Side-chain changes in a minibinder against a phage protein

The binder covers a surface of strands, loops and short helical stretches on a phage protein from Enterobacteriaceae, where aromatic and methionine side chains lie among charged ones. All structures and binding outcomes here are computed, not measured.

Target sequence, possibly a single domain: MKTLIKNVVIARVGKIIDGREIALPILEHCVKTFKPEYYQPNIGEFIGDPMETVGIKNQGKIKRLTLKDDTLFADVEMYMSLADVKKLCQFPAIAYMEHENPKFAALMYVILAETPNSKDCIAIDDYEMTEIKE

Starting binder, 93 residues: SKEDEEEEALATLFMVVVGATEERIAAFADEVYRVFEDRLRRLSGISRDEFRRRFLEVVLSHRAEFRRRARRGGRRIRFDPDEAEEIIDEAAR

Co-folded model of the target and the binder:
């Protein structure tokens, strides 16, 4: 069973909690380098072994990226029921590759974190969701 | 432009090393071969089929290290395009 969530905010231009500043060209190039035929970014909770584990749980996939003004939106397909998504109560946070030149920016995955990345972050369970059978 | 295609491929390569499936690695190898054909011919003259096989091996050989760096970086991972080029060159040898 799968749950589709459209227009999830995963990033905005500006400073984020970890002190980085996300510039517009970074988000523009995350869209340009989004090529799921070669690499499919996923979404999920942080894996619990910080010493040896990399990445996040594979709880869903990023289907589409849309940059509108200063906000990067993602369409997300979660590999769980709507009821199970409601239990997550977690804030989406972009994880991206960075370089001094923003033209090398690329979306790695989206973390579902207990703490919002920015003031305007909306928890994943506050979005309108559509359950998909099959 | 050709330069833009190369830059996008280098960025995509890092993501492929971290987490692409073997099927996607193989598909991406064909794209890398197309984009960097002149470079690969000058380096070794490797065929497309040989490059695809080598590219899969080389990508997987770097995966554990790249995943560890991704975990350490959390919400951001430092990208070095020279490192991505070295992976391409290694696959051509």
């Amino acid at each position: 069973m799968k749950t589709l969530i459209k227009n999830v905010v995963i990033a905005r231009v500006g400073k984020i909690i970890d002190g980085r500043e996300i510039a517009l060209p970074i988000l523009e190039h995350c869209v340009k380098t989004f090529k799921p035929e070669y690499y499919q970014p996923n979404i999920g909770e942080f894996i619990g072994d910080p010493m040896e584990t990399v990445g996040i749980k594979n709880q869903g996939k990023i289907k589409r990226l849309t940059l509108k003004d200063d906000t990067l939106f993602a369409d997300v397909e979660m590999y769980m029921s709507l009821a199970d998504v409601k239990k997550l109560c977690q804030f989406p946070a972009i994880a991206y590759m960075e370089h001094e030149n923003p033209k090398f920016a690329a979306l790695m995955y989206v973390i579902l974190a207990e703490t919002p990345n920015s003031k305007d972050c909306i928890a994943i369970d506050d979005y309108e969701m559509t359950e998909i059978k099959e | 432009s050709k330069e833009d295609e190369e830059e996008e491929a280098l960025a995509t390569l890092f993501m492929v090393v971290v987490g692409a499936t073997e099927e996607r690695i193989a598909a991406f190898a064909d794209e890398v071969y197309r984009v960097f054909e002149d470079r690969l011919r000058r380096l070794s003259g490797i065929s497309r089929d040989e490059f695809r096989r080598r590219f899969l091996e080389v990508v997987l050989s770097h995966r554990a290290e790249f995943r560890r760096r991704a975990r350490r970086g959390g919400r951001r991972i430092r990208f070095d395009p020279d490192e991505a080029e070295e992976i391409i060159d290694e696959a051509a040898r």

Each variant is built from the best design so far and compared with it. Changes always refer to binder residues.

1. Is the p.Ile77Leu variant a stronger or weaker binder? Prediction: neither, about on par. This loop residue keeps its packing on target Met108 and its backbone hydrogen bond with Glu98, while trading a backbone bond with Tyr96 for contact with Met97. Either hydrophobic isomer seems to fit, and Ile77 stays.

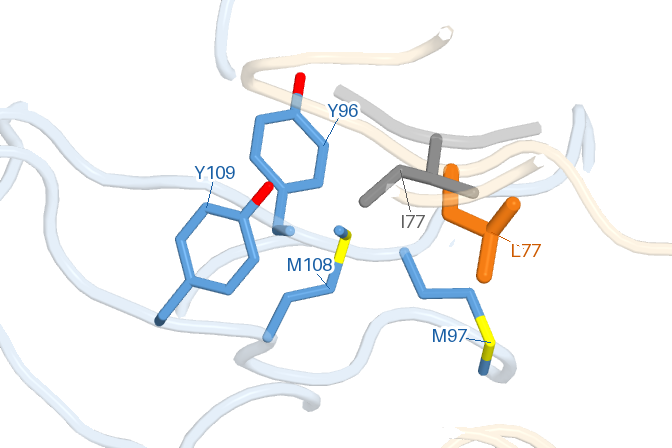
The p.Ile77Leu change near target Tyr96, Met97 and Met108, with the old side chain gray, the new one orange and target residues blue. Dashes in these pictures mark polar contacts in a single prediction; a bond that most other predictions lack is treated as absent in the text.

2. Does p.Pro81Phe hurt binding? Prediction: yes, it does. Both residues pack from helix 4 onto target His99 and Phe104, so the contacts leave the loss unexplained. Proline's compact, rigid ring may suit the spot better, and it is retained.

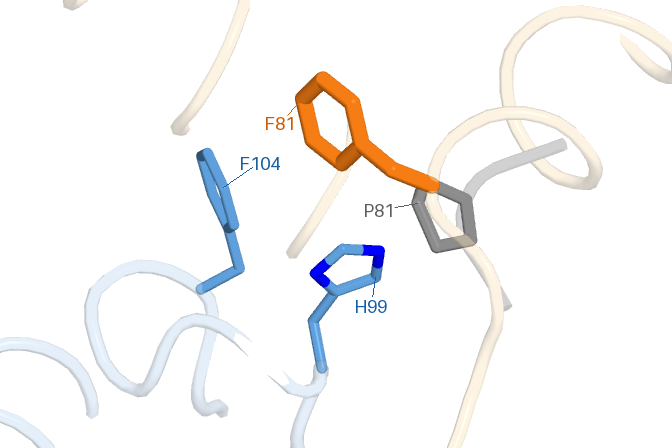
The p.Pro81Phe change beside target His99 and Phe104.

3. Is the p.Arg24Trp version a better binder? Prediction: no, a far poorer one. In helix 2, Arg24 packs on target Glu37 and Tyr38 and hydrogen-bonds to the Pro36 backbone. Tryptophan keeps the packing but bonds to the Glu37 backbone instead, and binder Glu8 loses its salt bridge with target Lys35. A bulky, uncharged ring may sit badly against this acidic loop.

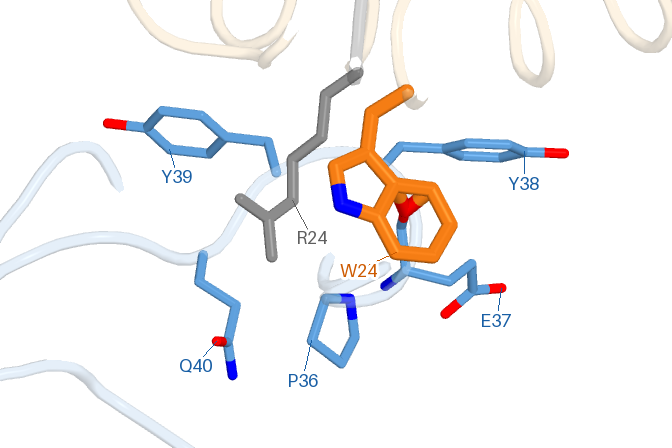
The p.Arg24Trp change beside target Pro36, Glu37 and Tyr38.

4. Is p.Arg24Lys expected to give the better binder? Prediction: yes, better. Lysine keeps a positive charge and the same contacts with target Pro36, Glu37 and Tyr38. Elsewhere, binder Arg75 gains a salt bridge with target Asp18 and loses a backbone bond with Tyr96. The cause is uncertain, though a slimmer side chain may fit more easily. Lys24 is carried forward.

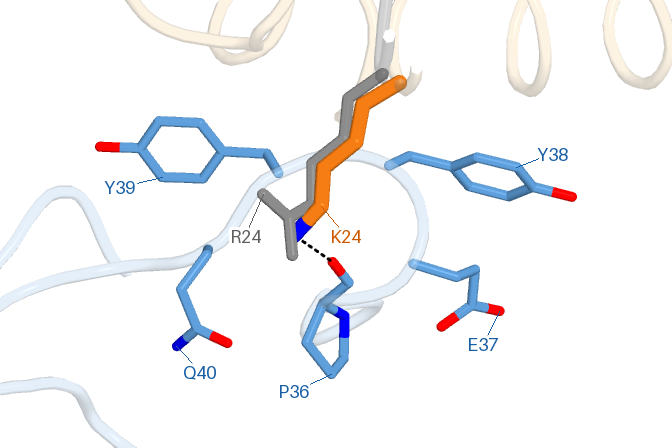
The p.Arg24Lys change beside target Pro36, Glu37 and Tyr38.

5. How does p.Met15Gln look for binding? Prediction: promising, as binding improves. From helix 1, Met15 packs on target Tyr39, Met97, Ala106 and Met108. Glutamine gives up Met97 but keeps the others and hydrogen-bonds to the Leu107 backbone. Its amide probably helps by satisfying a polar group within this hydrophobic patch. Gln15 is carried forward.

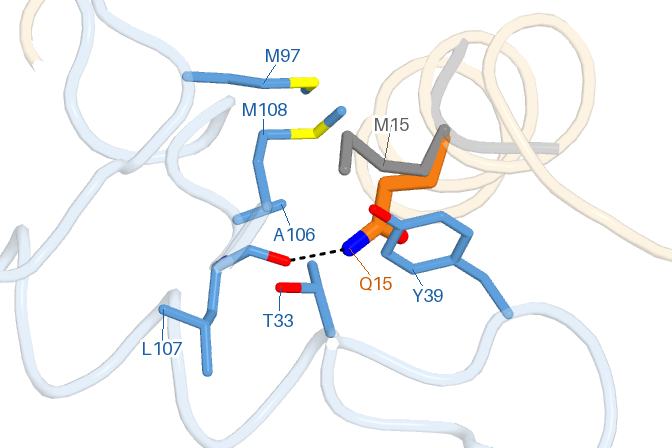
The p.Met15Gln change among target Tyr39, Met97, Ala106, Leu107 and Met108.

6. Would binding be better or worse after p.Arg71Phe with p.Pro81Leu? Prediction: much worse. In helix 3, Arg71 lies along target Thr53, Val54 and Gly55, whereas phenylalanine touches Val54 and Tyr109. Leu81 keeps target Phe104 but loses His99. The binder loop also loses its Gly74 bond to target Tyr109 and its Arg76 salt bridge with target Glu98. The loop's grip seems loosened, but neither change can be blamed alone.

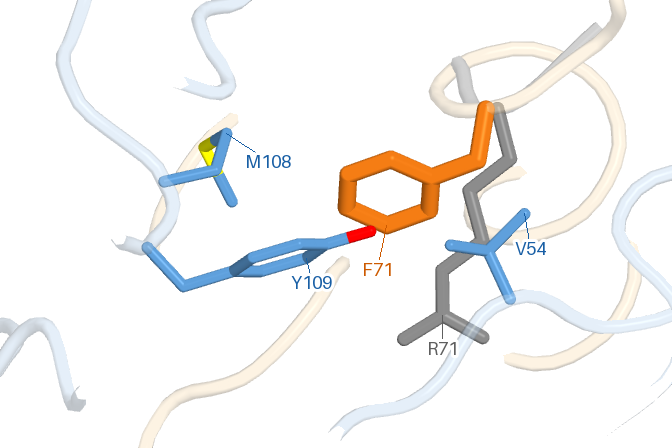
The p.Arg71Phe change near target Val54, Met108 and Tyr109, with the old binder laid onto the new pose.

7. Does p.Glu7Ala with p.Ala20Ser make a stronger or weaker binder? Prediction: stronger. In helix 1, Ala7 still packs on target Lys103 and Phe104 but gives up the salt bridge with Lys103. Loop residue Ala20 only grazes target Tyr38 and Tyr39, while serine hydrogen-bonds to the Tyr38 backbone. That bond may help, although the two effects cannot be separated. Both changes are carried forward.

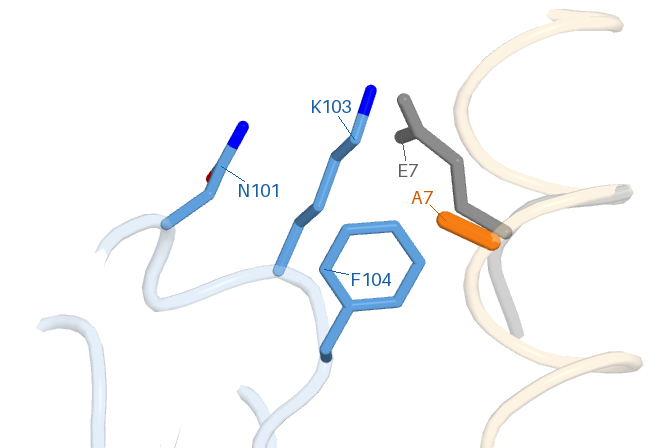
The p.Glu7Ala change beside target Lys103 and Phe104.

8. Does p.Arg76Glu hurt binding? Prediction: no, binding is essentially unchanged. Loop residue Arg76 lies against target Arg20 and Glu98, close to the like charge of the first and salt-bridged to the second. Glutamate packs on both, now with Glu98 as its like-charged neighbour. This mixed site seems to favor neither sign, and Arg76 stays.

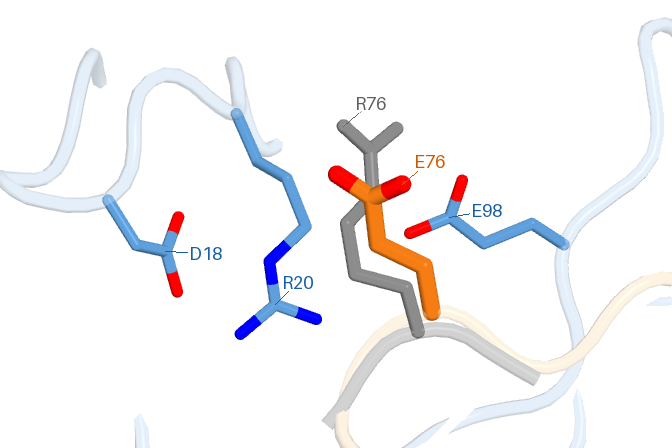
The p.Arg76Glu change near target Asp18, Arg20 and Glu98.

9. Is the version with p.Phe14Tyr and p.Arg75Lys a better binder? Prediction: no, the two are on par. In helix 1, Tyr14 packs on target Met97 and Met108 just as phenylalanine does. In the loop, Lys75 retains the packing on target Ile111 and the backbone-mediated bond to Arg20. Preserving the ring and the charge appears sufficient, and neither change is adopted.

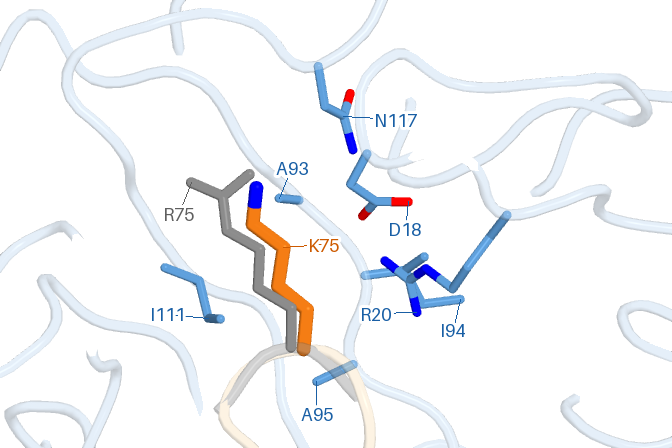
The p.Arg75Lys change near target Asp18, Arg20 and Ile111.

10. Is p.Phe28Trp with p.Pro81Trp expected to give the better binder? Prediction: no, a far worse one. Residue 28 in helix 2 still packs on target Tyr38, and Trp81 keeps target His99 and Phe104, adding a hydrogen bond to His99. However, binder Thr12 and Glu31 lose target Tyr38, and binder Phe14 loses Met108. The larger rings may push neighbours away, though their separate roles are unknown.

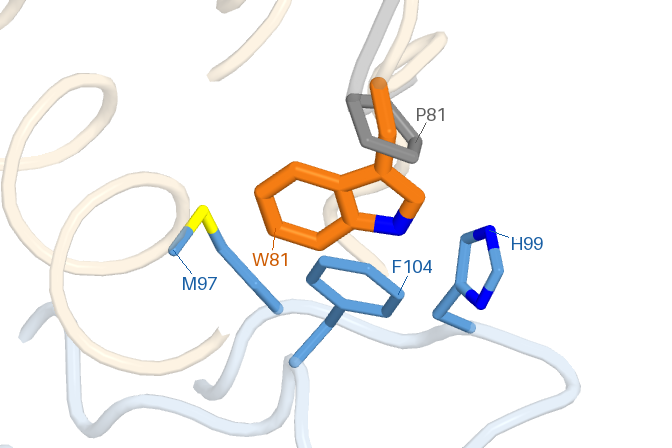
The p.Pro81Trp change near target Met97, His99 and Phe104.

11. How does p.Arg72Tyr with p.Arg76Tyr look for binding? Prediction: unremarkable, with binding about the same. Arg72 in helix 3 hardly reaches target Val54, whereas tyrosine packs on Met108 and Tyr109. Tyr76 stays against target Arg20 and Glu98 without a salt bridge, and binder Val18 loses target Met108. Gains and losses may cancel, and both arginines remain.

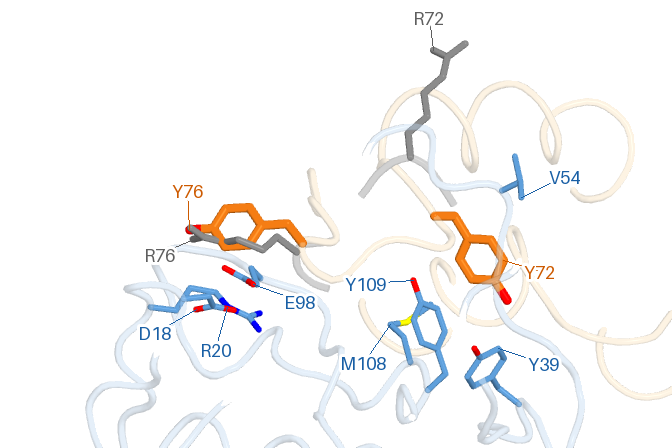
The p.Arg72Tyr and p.Arg76Tyr changes near target Arg20, Val54, Glu98, Met108 and Tyr109.

12. Would binding be better or worse after p.Phe28Leu with p.Arg71Tyr? Prediction: neither, it should be similar. Leu28 still packs on target Tyr38, and Tyr71 keeps target Val54 and Gly55 while exchanging Thr53 for Tyr109. Neither change is kept. A ring at 71 is thus tolerated here, which casts suspicion on Leu81 in variant 6 without settling the matter.

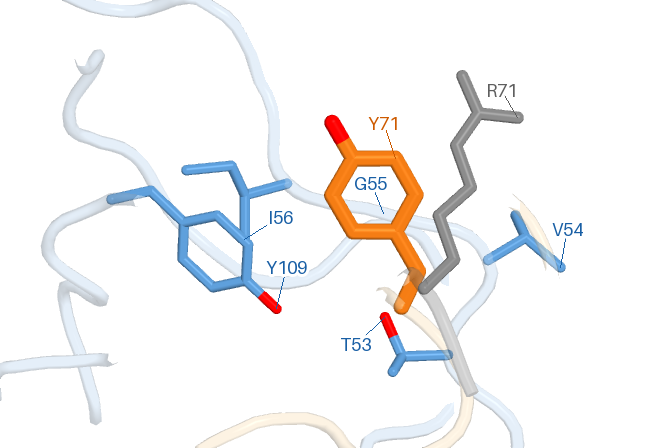
The p.Arg71Tyr change near target Thr53, Val54, Gly55 and Tyr109.

13. Does p.Gln15Met with p.Glu31Ala make a stronger or weaker binder? Prediction: much weaker. The binder takes a different pose, in which Met15 merely brushes target Met97 and glutamine's packing and bond to Leu107 are gone. Residue 31 in helix 2 still touches target Tyr38. Since earlier designs held their pose with methionine at 15, the reversal alone may not explain this.

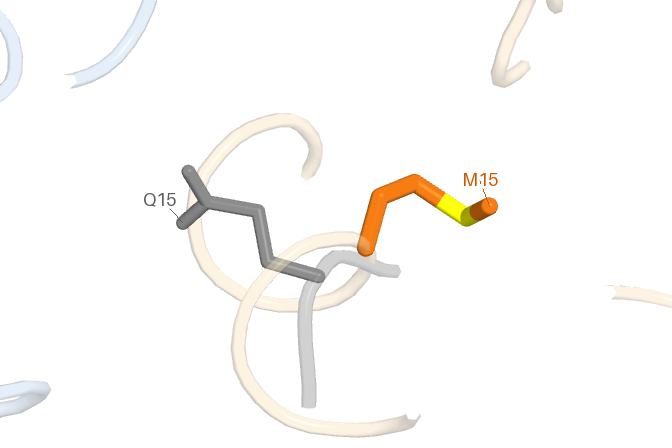
The p.Gln15Met change, with the old binder laid onto the new pose and no target residue near enough to draw.

14. Does p.Glu8Lys hurt binding? Prediction: no, it makes little difference. This helix 1 residue packs on target Thr33 either way, and lysine also touches Lys32. Glu8 has no salt bridge to lose in the best design so far, which may explain the tolerance. It stays in place.

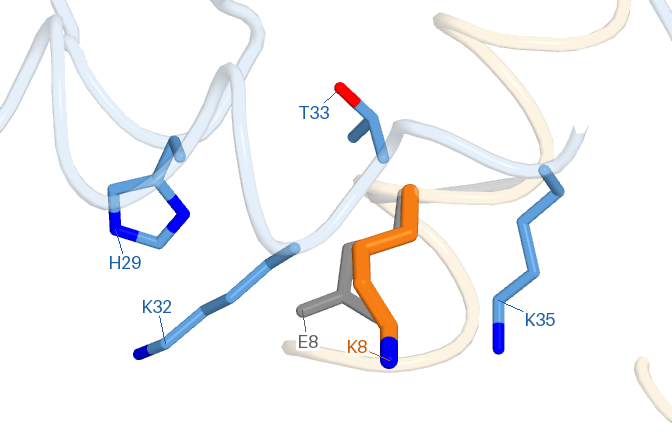
The p.Glu8Lys change beside target Lys32, Thr33 and Lys35.

15. Is the p.Val16Trp version a better binder? Prediction: no, a much poorer one. Val16 in helix 1 packs on target Tyr38. Tryptophan also reaches Tyr39, but binder Ala27 loses its contact with Tyr38. The large ring probably crowds the space where two binder helices meet that tyrosine.

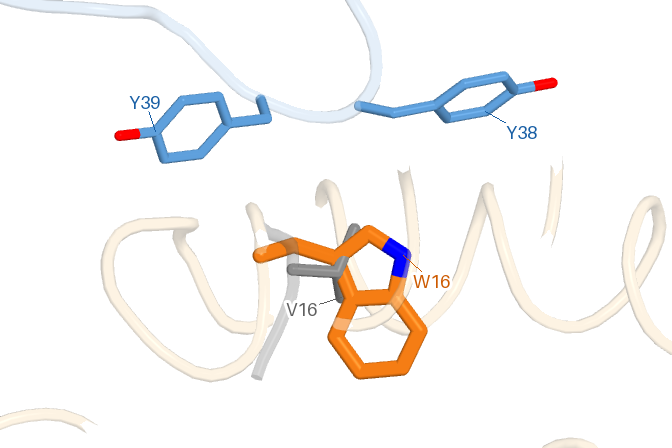
The p.Val16Trp change beside target Tyr38 and Tyr39.

16. Is p.Phe14Leu expected to give the better binder? Prediction: no, far worse. Phe14 rests on target Met97 and Met108, while leucine makes no lasting contact. The pose shifts, and binder Ala7 and Leu10 lose target Phe104. Aromatic rings pack well against methionine, and leucine seems too small to anchor helix 1 here.

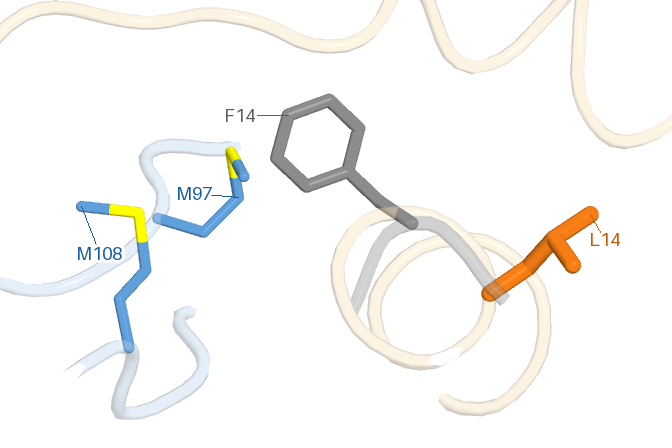
The p.Phe14Leu change near target Met97 and Met108.

The best design overall is variant 7, which carries p.Glu7Ala, p.Met15Gln, p.Ala20Ser and p.Arg24Lys. It is predicted to bind far better than the starting design, and its interface is modelled with confidence.

Final binder: SKEDEEAEALATLFQVVVGSTEEKIAAFADEVYRVFEDRLRRLSGISRDEFRRRFLEVVLSHRAEFRRRARRGGRRIRFDPDEAEEIIDEAAR

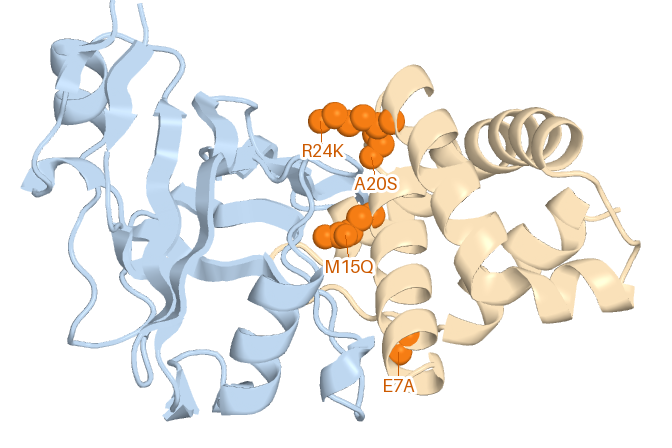
The whole final complex, with the target pale blue, the binder pale orange and the side chains that differ from the start as orange spheres.

What does this target want from a binder? The predictions favor an aromatic ring at binder position 14 against target Met97 and Met108, with glutamine at 15 reaching the Leu107 backbone. Around target Tyr38, they favor close packing from binder helices 1 and 2, with compact valine at 16 and lysine at 24. Serine at 20 and alanine at 7 are favored as a pair.

In the model, binder Gly74, Arg75, Ile77 and Phe79 hold the loop to the target through their backbones, while Leu10, Ala11, Phe79 and Pro81 gather around target Phe104. Charge appears flexible at binder positions 8 and 76. The predictions argue against leucine at 14, tryptophan at 16 or 24, and replacing Pro81, where every variant with a larger residue fares worse, although only phenylalanine is tested alone.